Interviewer: The target is YddM, a putative helix-turn-helix transcriptional regulator from Eubacteriales: MNKLEYQELIAFHPGYYVKDYIDEQGITQEELAKRLQTTPKYISDLVNGRINLTDEMVLKLSIVFGTSTKLWLNLNQ

The starting binder is a nanobody, numbered sequentially along its chain: QVQLVETGGGLVQAGGSLRLSCAASGSTFSTYIMGWFRQAPGKEREFVATINRRGTVTYYADSVKGRFTISRDNGKNMVYLQMHSLKPEDTAIYYCAAGSDVGDSGFVLFAYWGQGTQVTVSS

Predicted complex (target, then binder):
Amino acid sequence: MNKLEYQELIAFHPGYYVKDYIDEQGITQEELAKRLQTTPKYISDLVNGRINLTDEMVLKLSIVFGTSTKLWLNLNQ
Amino acid sequence: QVQLVETGGGLVQAGGSLRLSCAASGSTFSTYIMGWFRQAPGKEREFVATINRRGTVTYYADSVKGRFTISRDNGKNMVYLQMHSLKPEDTAIYYCAAGSDVGDSGFVLFAYWGQGTQVTVSS
């Protein structure tokens, strides 16, 4: 063992990851709400950390973003 | 790999402002999630702020929301922390860090760190 490296593991609110994904996809919160068949208010509340994901929304997010459901389930814990 | 060097720390009066800079080496800078952390004497290192790869999405610790702004300039390989309304409780060594996603775990691993810069806020 030649060197010790400092590391930090950080879990952010699911809303951060939603914002990051829609930014990378080039879509708006309103467009995401349409794709998820939910309201713009729900998406706004989620991305600002005011509410958590529902089980239904975990599945929908995985489909819309093409991610595993495991990611969203872990963030919802 | 990325190497990080923080500058801009110093002594400032409560209510004052300070801007920290973090210079990153390497053309792969834009591939990292960047963050600022701080460590006060006798305390654990704590999260302050993070910014995504594109510089468009930010997240802050509750204790600094509305007072601190993280930003990045991928053309200059720079990360900044603009601090306003500083309090004595903000006194700490401030570290710039680079991280990436850990698979599907939901965590970001900040594995690359600068040496830190001291910020001292006097009452």

What does the site look like?

Designer: The target offers a short strand, E8 to I10, followed by a loop carrying F12. Its helices present aromatic Y16 and Y17 and acidic D20, D23 and E24. All structures and binding effects here are computed, not measured. Each variant is compared with the parent sequence, the best design so far. Initially that is the starting nanobody, which has no reliable placement on the target.

Interviewer: True or false: with N52→T in CDR2 and V102→S and G106→L in CDR3, the nanobody no longer binds as well.

Designer: True, it is predicted to bind less well. Neither design docks convincingly, so contacts cannot explain why.

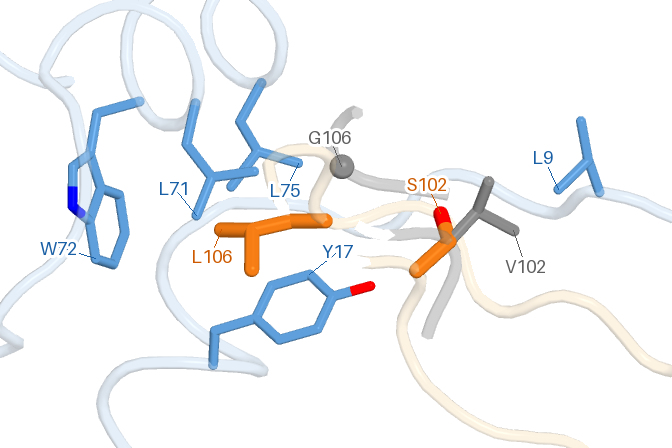
G106→L and V102→S near target L9, Y17 and L71, with old side chains gray, new ones orange and target residues blue. Each close-up shows one of several predicted models, with close polar atoms joined by dashes; the text counts only contacts that most of the models share.

Interviewer: Does pairing G106→L with V57→F in CDR2 improve or worsen binding?

Designer: It worsens predicted binding, again without a dependable structure to interpret.

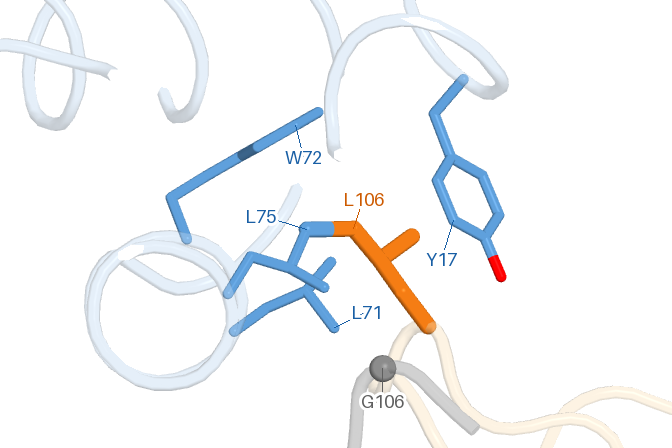
G106→L near target Y17, L71, W72 and L75.

Interviewer: True or false: S105→T and F110→Y in CDR3 strengthen binding.

Designer: True, modelled binding improves, and both carry forward. T105 makes a backbone hydrogen bond to target N74. Y110 pairs backbones with target E8 and rests against I10 and F12. Strand pairing probably anchors the loop, though neither replacement can be credited alone.

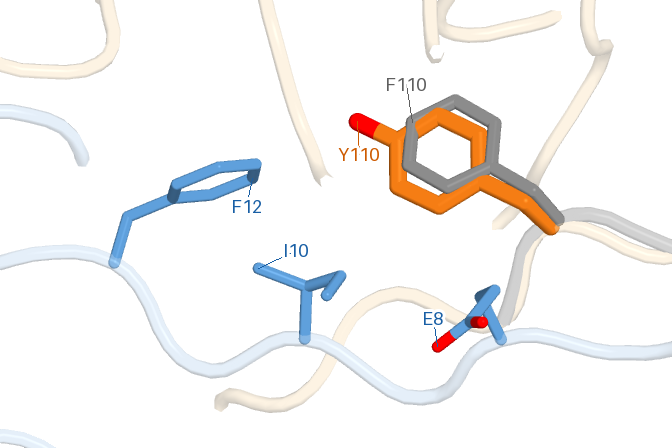
F110→Y beside target E8, I10 and F12.

Interviewer: Next come V57→M, L109→V and Y110→F. V57 touches target Y16, K19 and D23, and L109 meets target Q7 and L9. Does binding fall below the parent sequence's?

Designer: Yes, far below in the prediction, and the placement becomes uncertain. Altering two neighbours along the target strand may loosen that anchor.

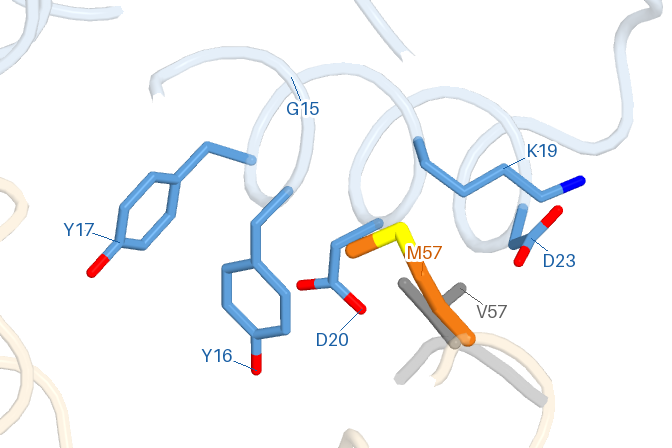
V57→M near target Y16, K19 and D23.

Interviewer: Do T31→S and T56→N help or hurt? T31 in CDR1 has no consistent contact, while T56 in CDR2 hydrogen-bonds to target D23.

Designer: They hurt predicted binding. No clear docking remains, leaving the cause unresolved.

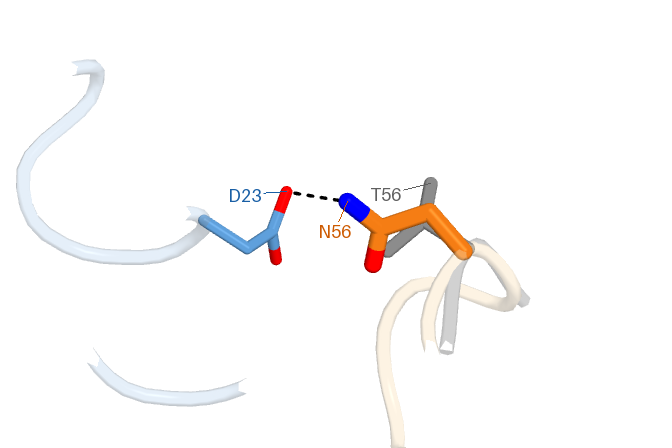
T56→N beside target D23.

Interviewer: Y59 touches target F12, H13 and Y16, and D104 hydrogen-bonds to target S68. True or false: Y59→T with D104→Q strengthens binding.

Designer: False; computed binding is essentially unchanged, so the parent sequence stays. T59 retains target F12 and Y16, while Q104 still bonds to target S68 and reaches T67. Small losses and gains may cancel.

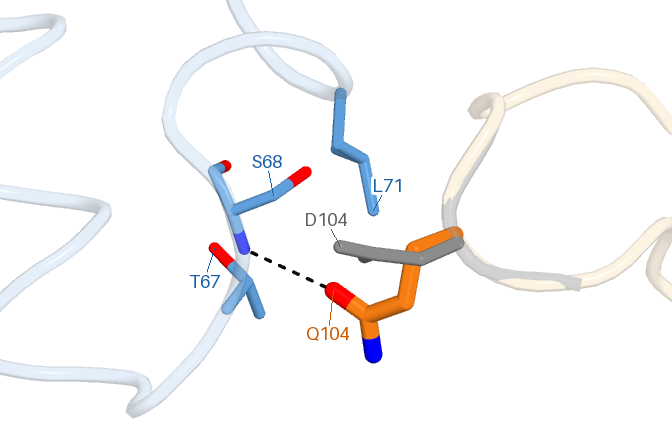
D104→Q near target T67, S68 and L71.

Interviewer: F107 lies against target L9, A11 and N74. With Y59→N and F107→Y, does the nanobody bind less well?

Designer: Yes, according to the prediction. N59 loses target H13 and Y107 loses target N74, which may outweigh new contacts elsewhere with target Y16 and L71.

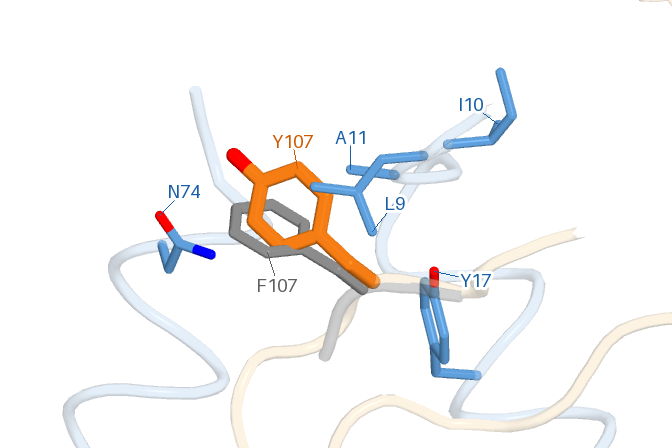
F107→Y near target L9, A11 and N74.

Interviewer: V108 pairs backbones with target I10 and touches F12. Do V108→A, L109→R and Y110→F, all along that strand, improve or worsen binding?

Designer: They greatly worsen modelled binding, and the nanobody has no settled position. Alanine covers less surface and favors strands less than valine, which could contribute.

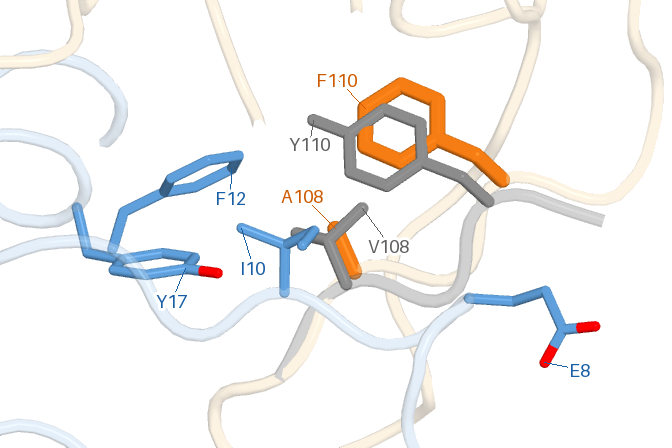
Y110→F and V108→A near target E8, I10 and F12.

Interviewer: Y59→S and D104→Y alter the contacts around target F12 and S68, and Y112→W changes a residue with no regular partner. Do they strengthen binding?

Designer: No, predicted binding weakens, with no trustworthy docking. Serine may be too small to cover the target's aromatic patch.

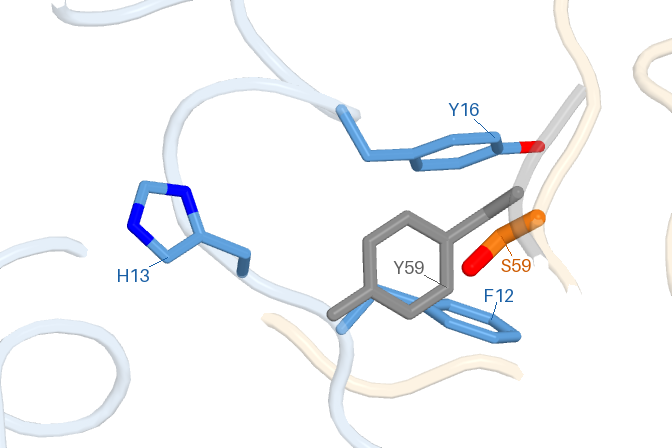
Y59→S beside target F12, H13 and Y16.

Interviewer: R54 forms a salt bridge with target D23, which V57 also touches. True or false: with R54→K, V57→F and D104→A, binding falls off.

Designer: True, it is expected to fall sharply, and the placement is unreliable. Phenylalanine may crowd the helix, and alanine cannot make a side-chain hydrogen bond to target S68.

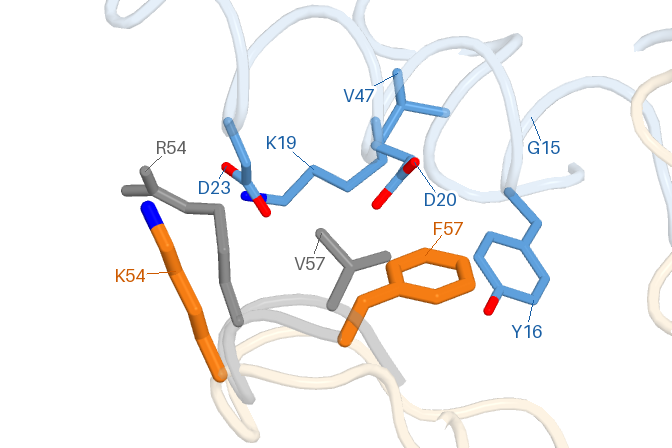
V57→F and R54→K near target Y16, K19 and D23.

Interviewer: What about T105→P, L109→Y and Y112→H? The first two positions meet target N74 and target Q7 and L9, respectively. Better or worse?

Designer: Worse in the prediction, without a well-defined complex. Proline restricts the backbone and lacks an amide hydrogen, so it may distort CDR3.

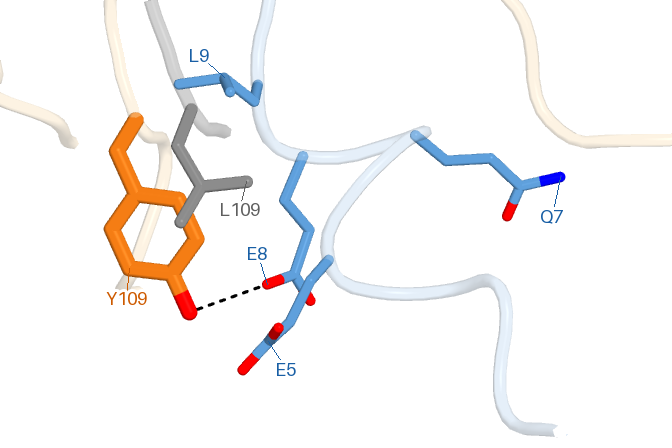
L109→Y near target Q7, E8 and L9.

Interviewer: I33 in CDR1 only grazes target Y16. True or false: I33→R, with T56→N beside target D23 and F107→Y beside target L9, strengthens binding.

Designer: True, computed binding improves, and all three join the parent sequence. R33 hydrogen-bonds to target Y16 and forms a salt bridge with D20, while N56 and Y107 keep their predecessors' partners. A positive charge facing the acidic helix is the likeliest benefit, since the other two replacements also appear in weaker variants, but it is not isolated.

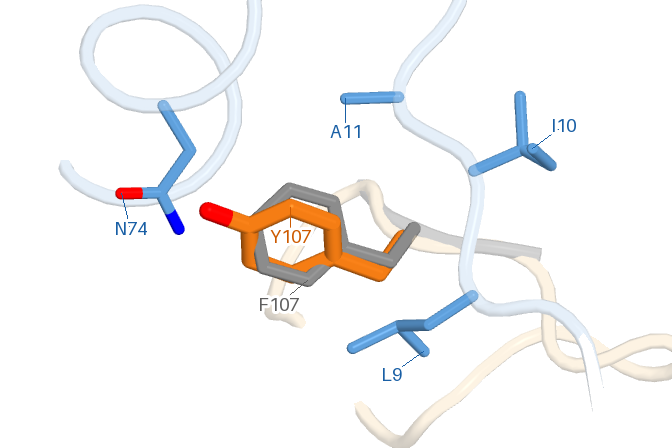
F107→Y among target L9, I10, A11 and N74.

Interviewer: G106 makes a backbone hydrogen bond to target Y17. With G106→A, plus Y59→L and D104→S near target F12 and S68, is binding weaker?

Designer: Yes, it is predicted to be much weaker, with no credible docking. The loop may need glycine's compactness or flexibility, although the other replacements could matter too.

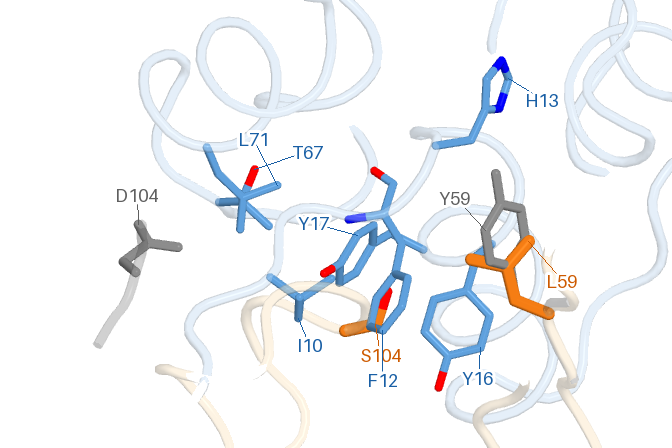
Y59→L and D104→S, overlaid on the parent sequence's pose, near target F12, Y16, T67 and L71.

Interviewer: Do D101→L, V102→D and L109→T improve or worsen binding? D101 has no stable contact, V102 brushes target L9, and L109 touches target Q7 and L9.

Designer: They improve modelled binding and are all kept. L101 lies against target Y17, D102 skims target L71, and T109 retains both partners. In CDR2, N52 gains a hydrogen bond to target D23 and R53 a salt bridge to target E24, though some contacts go, including R33's bond to target Y16. Leucine plausibly suits the aromatic surface better than aspartate does.

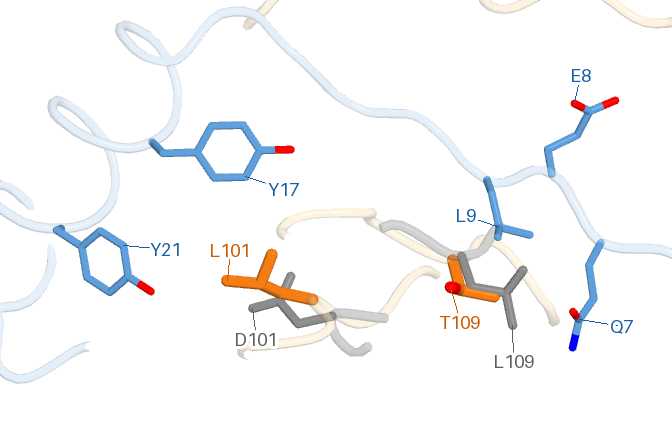
L109→T and D101→L near target Q7, L9 and Y17.

Interviewer: T50 and Y59 both touch target F12 and Y16, and V108 also meets that F12. True or false: T50→Y, Y59→W and V108→E strengthen binding.

Designer: False; predicted binding gets far weaker, and the placement is lost. Larger rings may crowd this patch, and glutamate brings charge to a nonpolar surface.

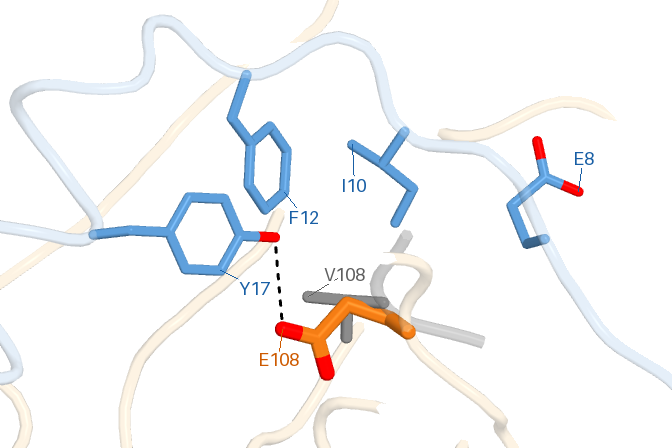
V108→E near target E8, I10 and F12.

Interviewer: R33 bridges to target D20, I51 scarcely reaches target Y16, and V108 pairs with target I10. Do R33→V, I51→Y and V108→I leave binding weaker?

Designer: Yes, far weaker in the prediction, with no reliable arrangement. Valine cannot form the salt bridge, and the two larger side chains may fit poorly.

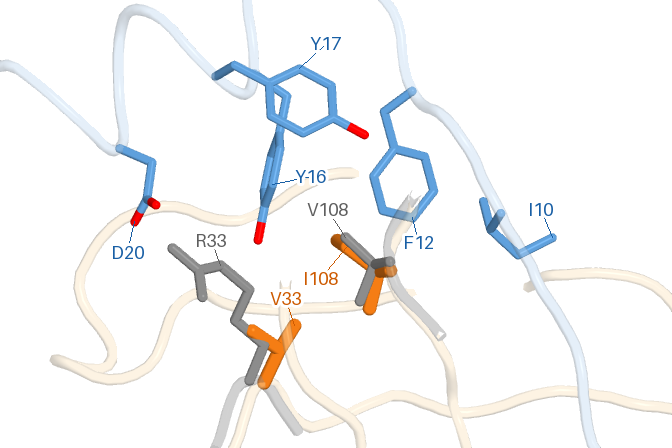
V108→I and R33→V near target I10, F12, Y16 and D20.

Interviewer: G103 lightly touches target S68 and L71, and T109 sits against target Q7 and L9. Do G103→I and T109→R help or hurt?

Designer: They hurt computed binding badly. R109 keeps both partners and adds a hydrogen bond to target Q7, while I103 grazes only target L71 and R54 loses contact with target E24. These modest shifts don't explain so large a drop.

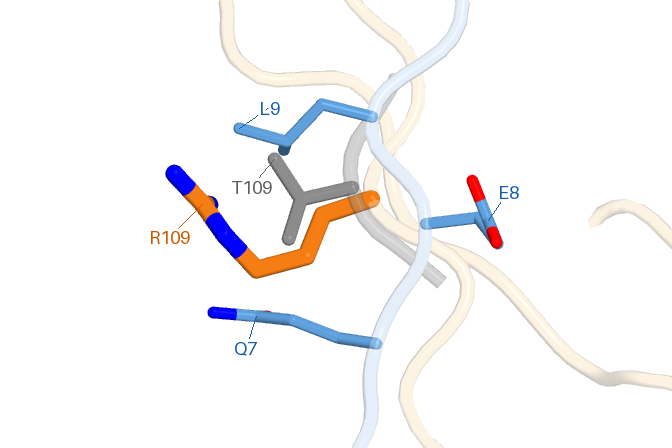
T109→R beside target Q7, E8 and L9.

Interviewer: R54 bridges to target D23, Y107 covers target L9 through A11, and Y110 covers target I10 and F12. True or false: R54→T, Y107→N and Y110→L strengthen binding.

Designer: False; binding is expected to be much weaker. T54 trades the salt bridge for a hydrogen bond, N107 keeps only target A11, and L110 loses target F12 while retaining its backbone pairing. Although R33 gains a bridge to target E24, the lost charge and aromatic coverage probably count for more.

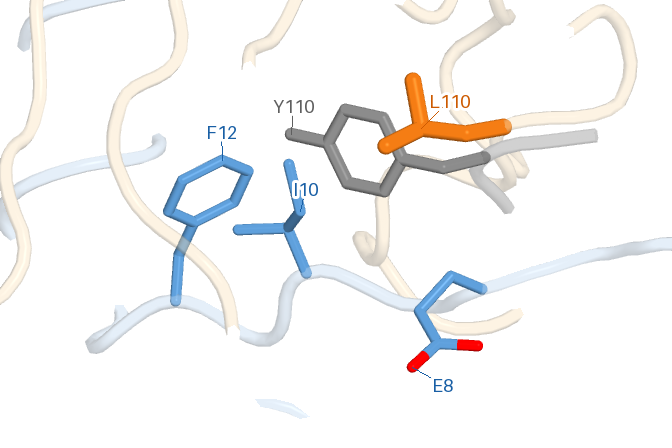
Y110→L beside target E8, I10 and F12.

Interviewer: Which design comes out best overall?

Designer: The one carrying I33→R, T56→N, D101→L, V102→D, S105→T, F107→Y, L109→T and F110→Y: QVQLVETGGGLVQAGGSLRLSCAASGSTFSTYRMGWFRQAPGKEREFVATINRRGNVTYYADSVKGRFTISRDNGKNMVYLQMHSLKPEDTAIYYCAAGSLDGDTGYVTYAYWGQGTQVTVSS

It is predicted to bind far better than the starting nanobody, with moderate confidence in its interface.

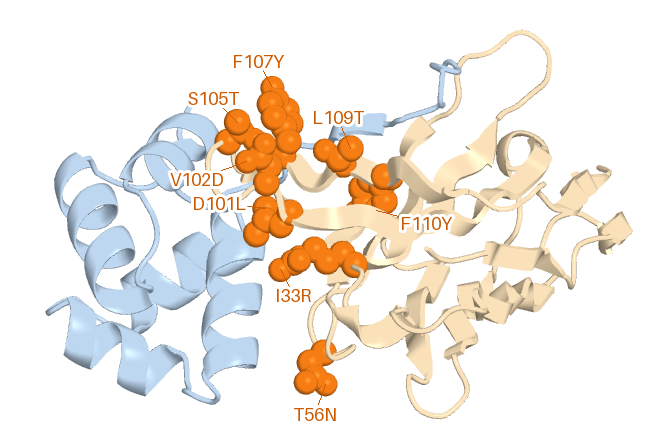
The final complex, with the target pale blue, the binder pale orange and side chains that differ from the start as orange spheres.

Interviewer: What does this target want from a binder?

Designer: The predictions favor a CDR3 that pairs with the target strand through the backbones of V108 and Y110, with an aromatic ring at 107 and threonine or leucine at 109. Framework residues F37, R45, F47 and W113 extend that surface. The binder's T50, V57, Y59 and L101 supply uncharged packing around target F12, Y16 and Y17. The acidic helix is best matched by arginines at binder positions 33, 53 and 54, supported by hydrogen bonds from N52 and N56.

They disfavor variants that remove R33 or R54, replace G103, G106, V108 or Y110, enlarge positions 50 or 57, or put arginine at 109. Because the replacements come in groups, each single-position preference remains an inference.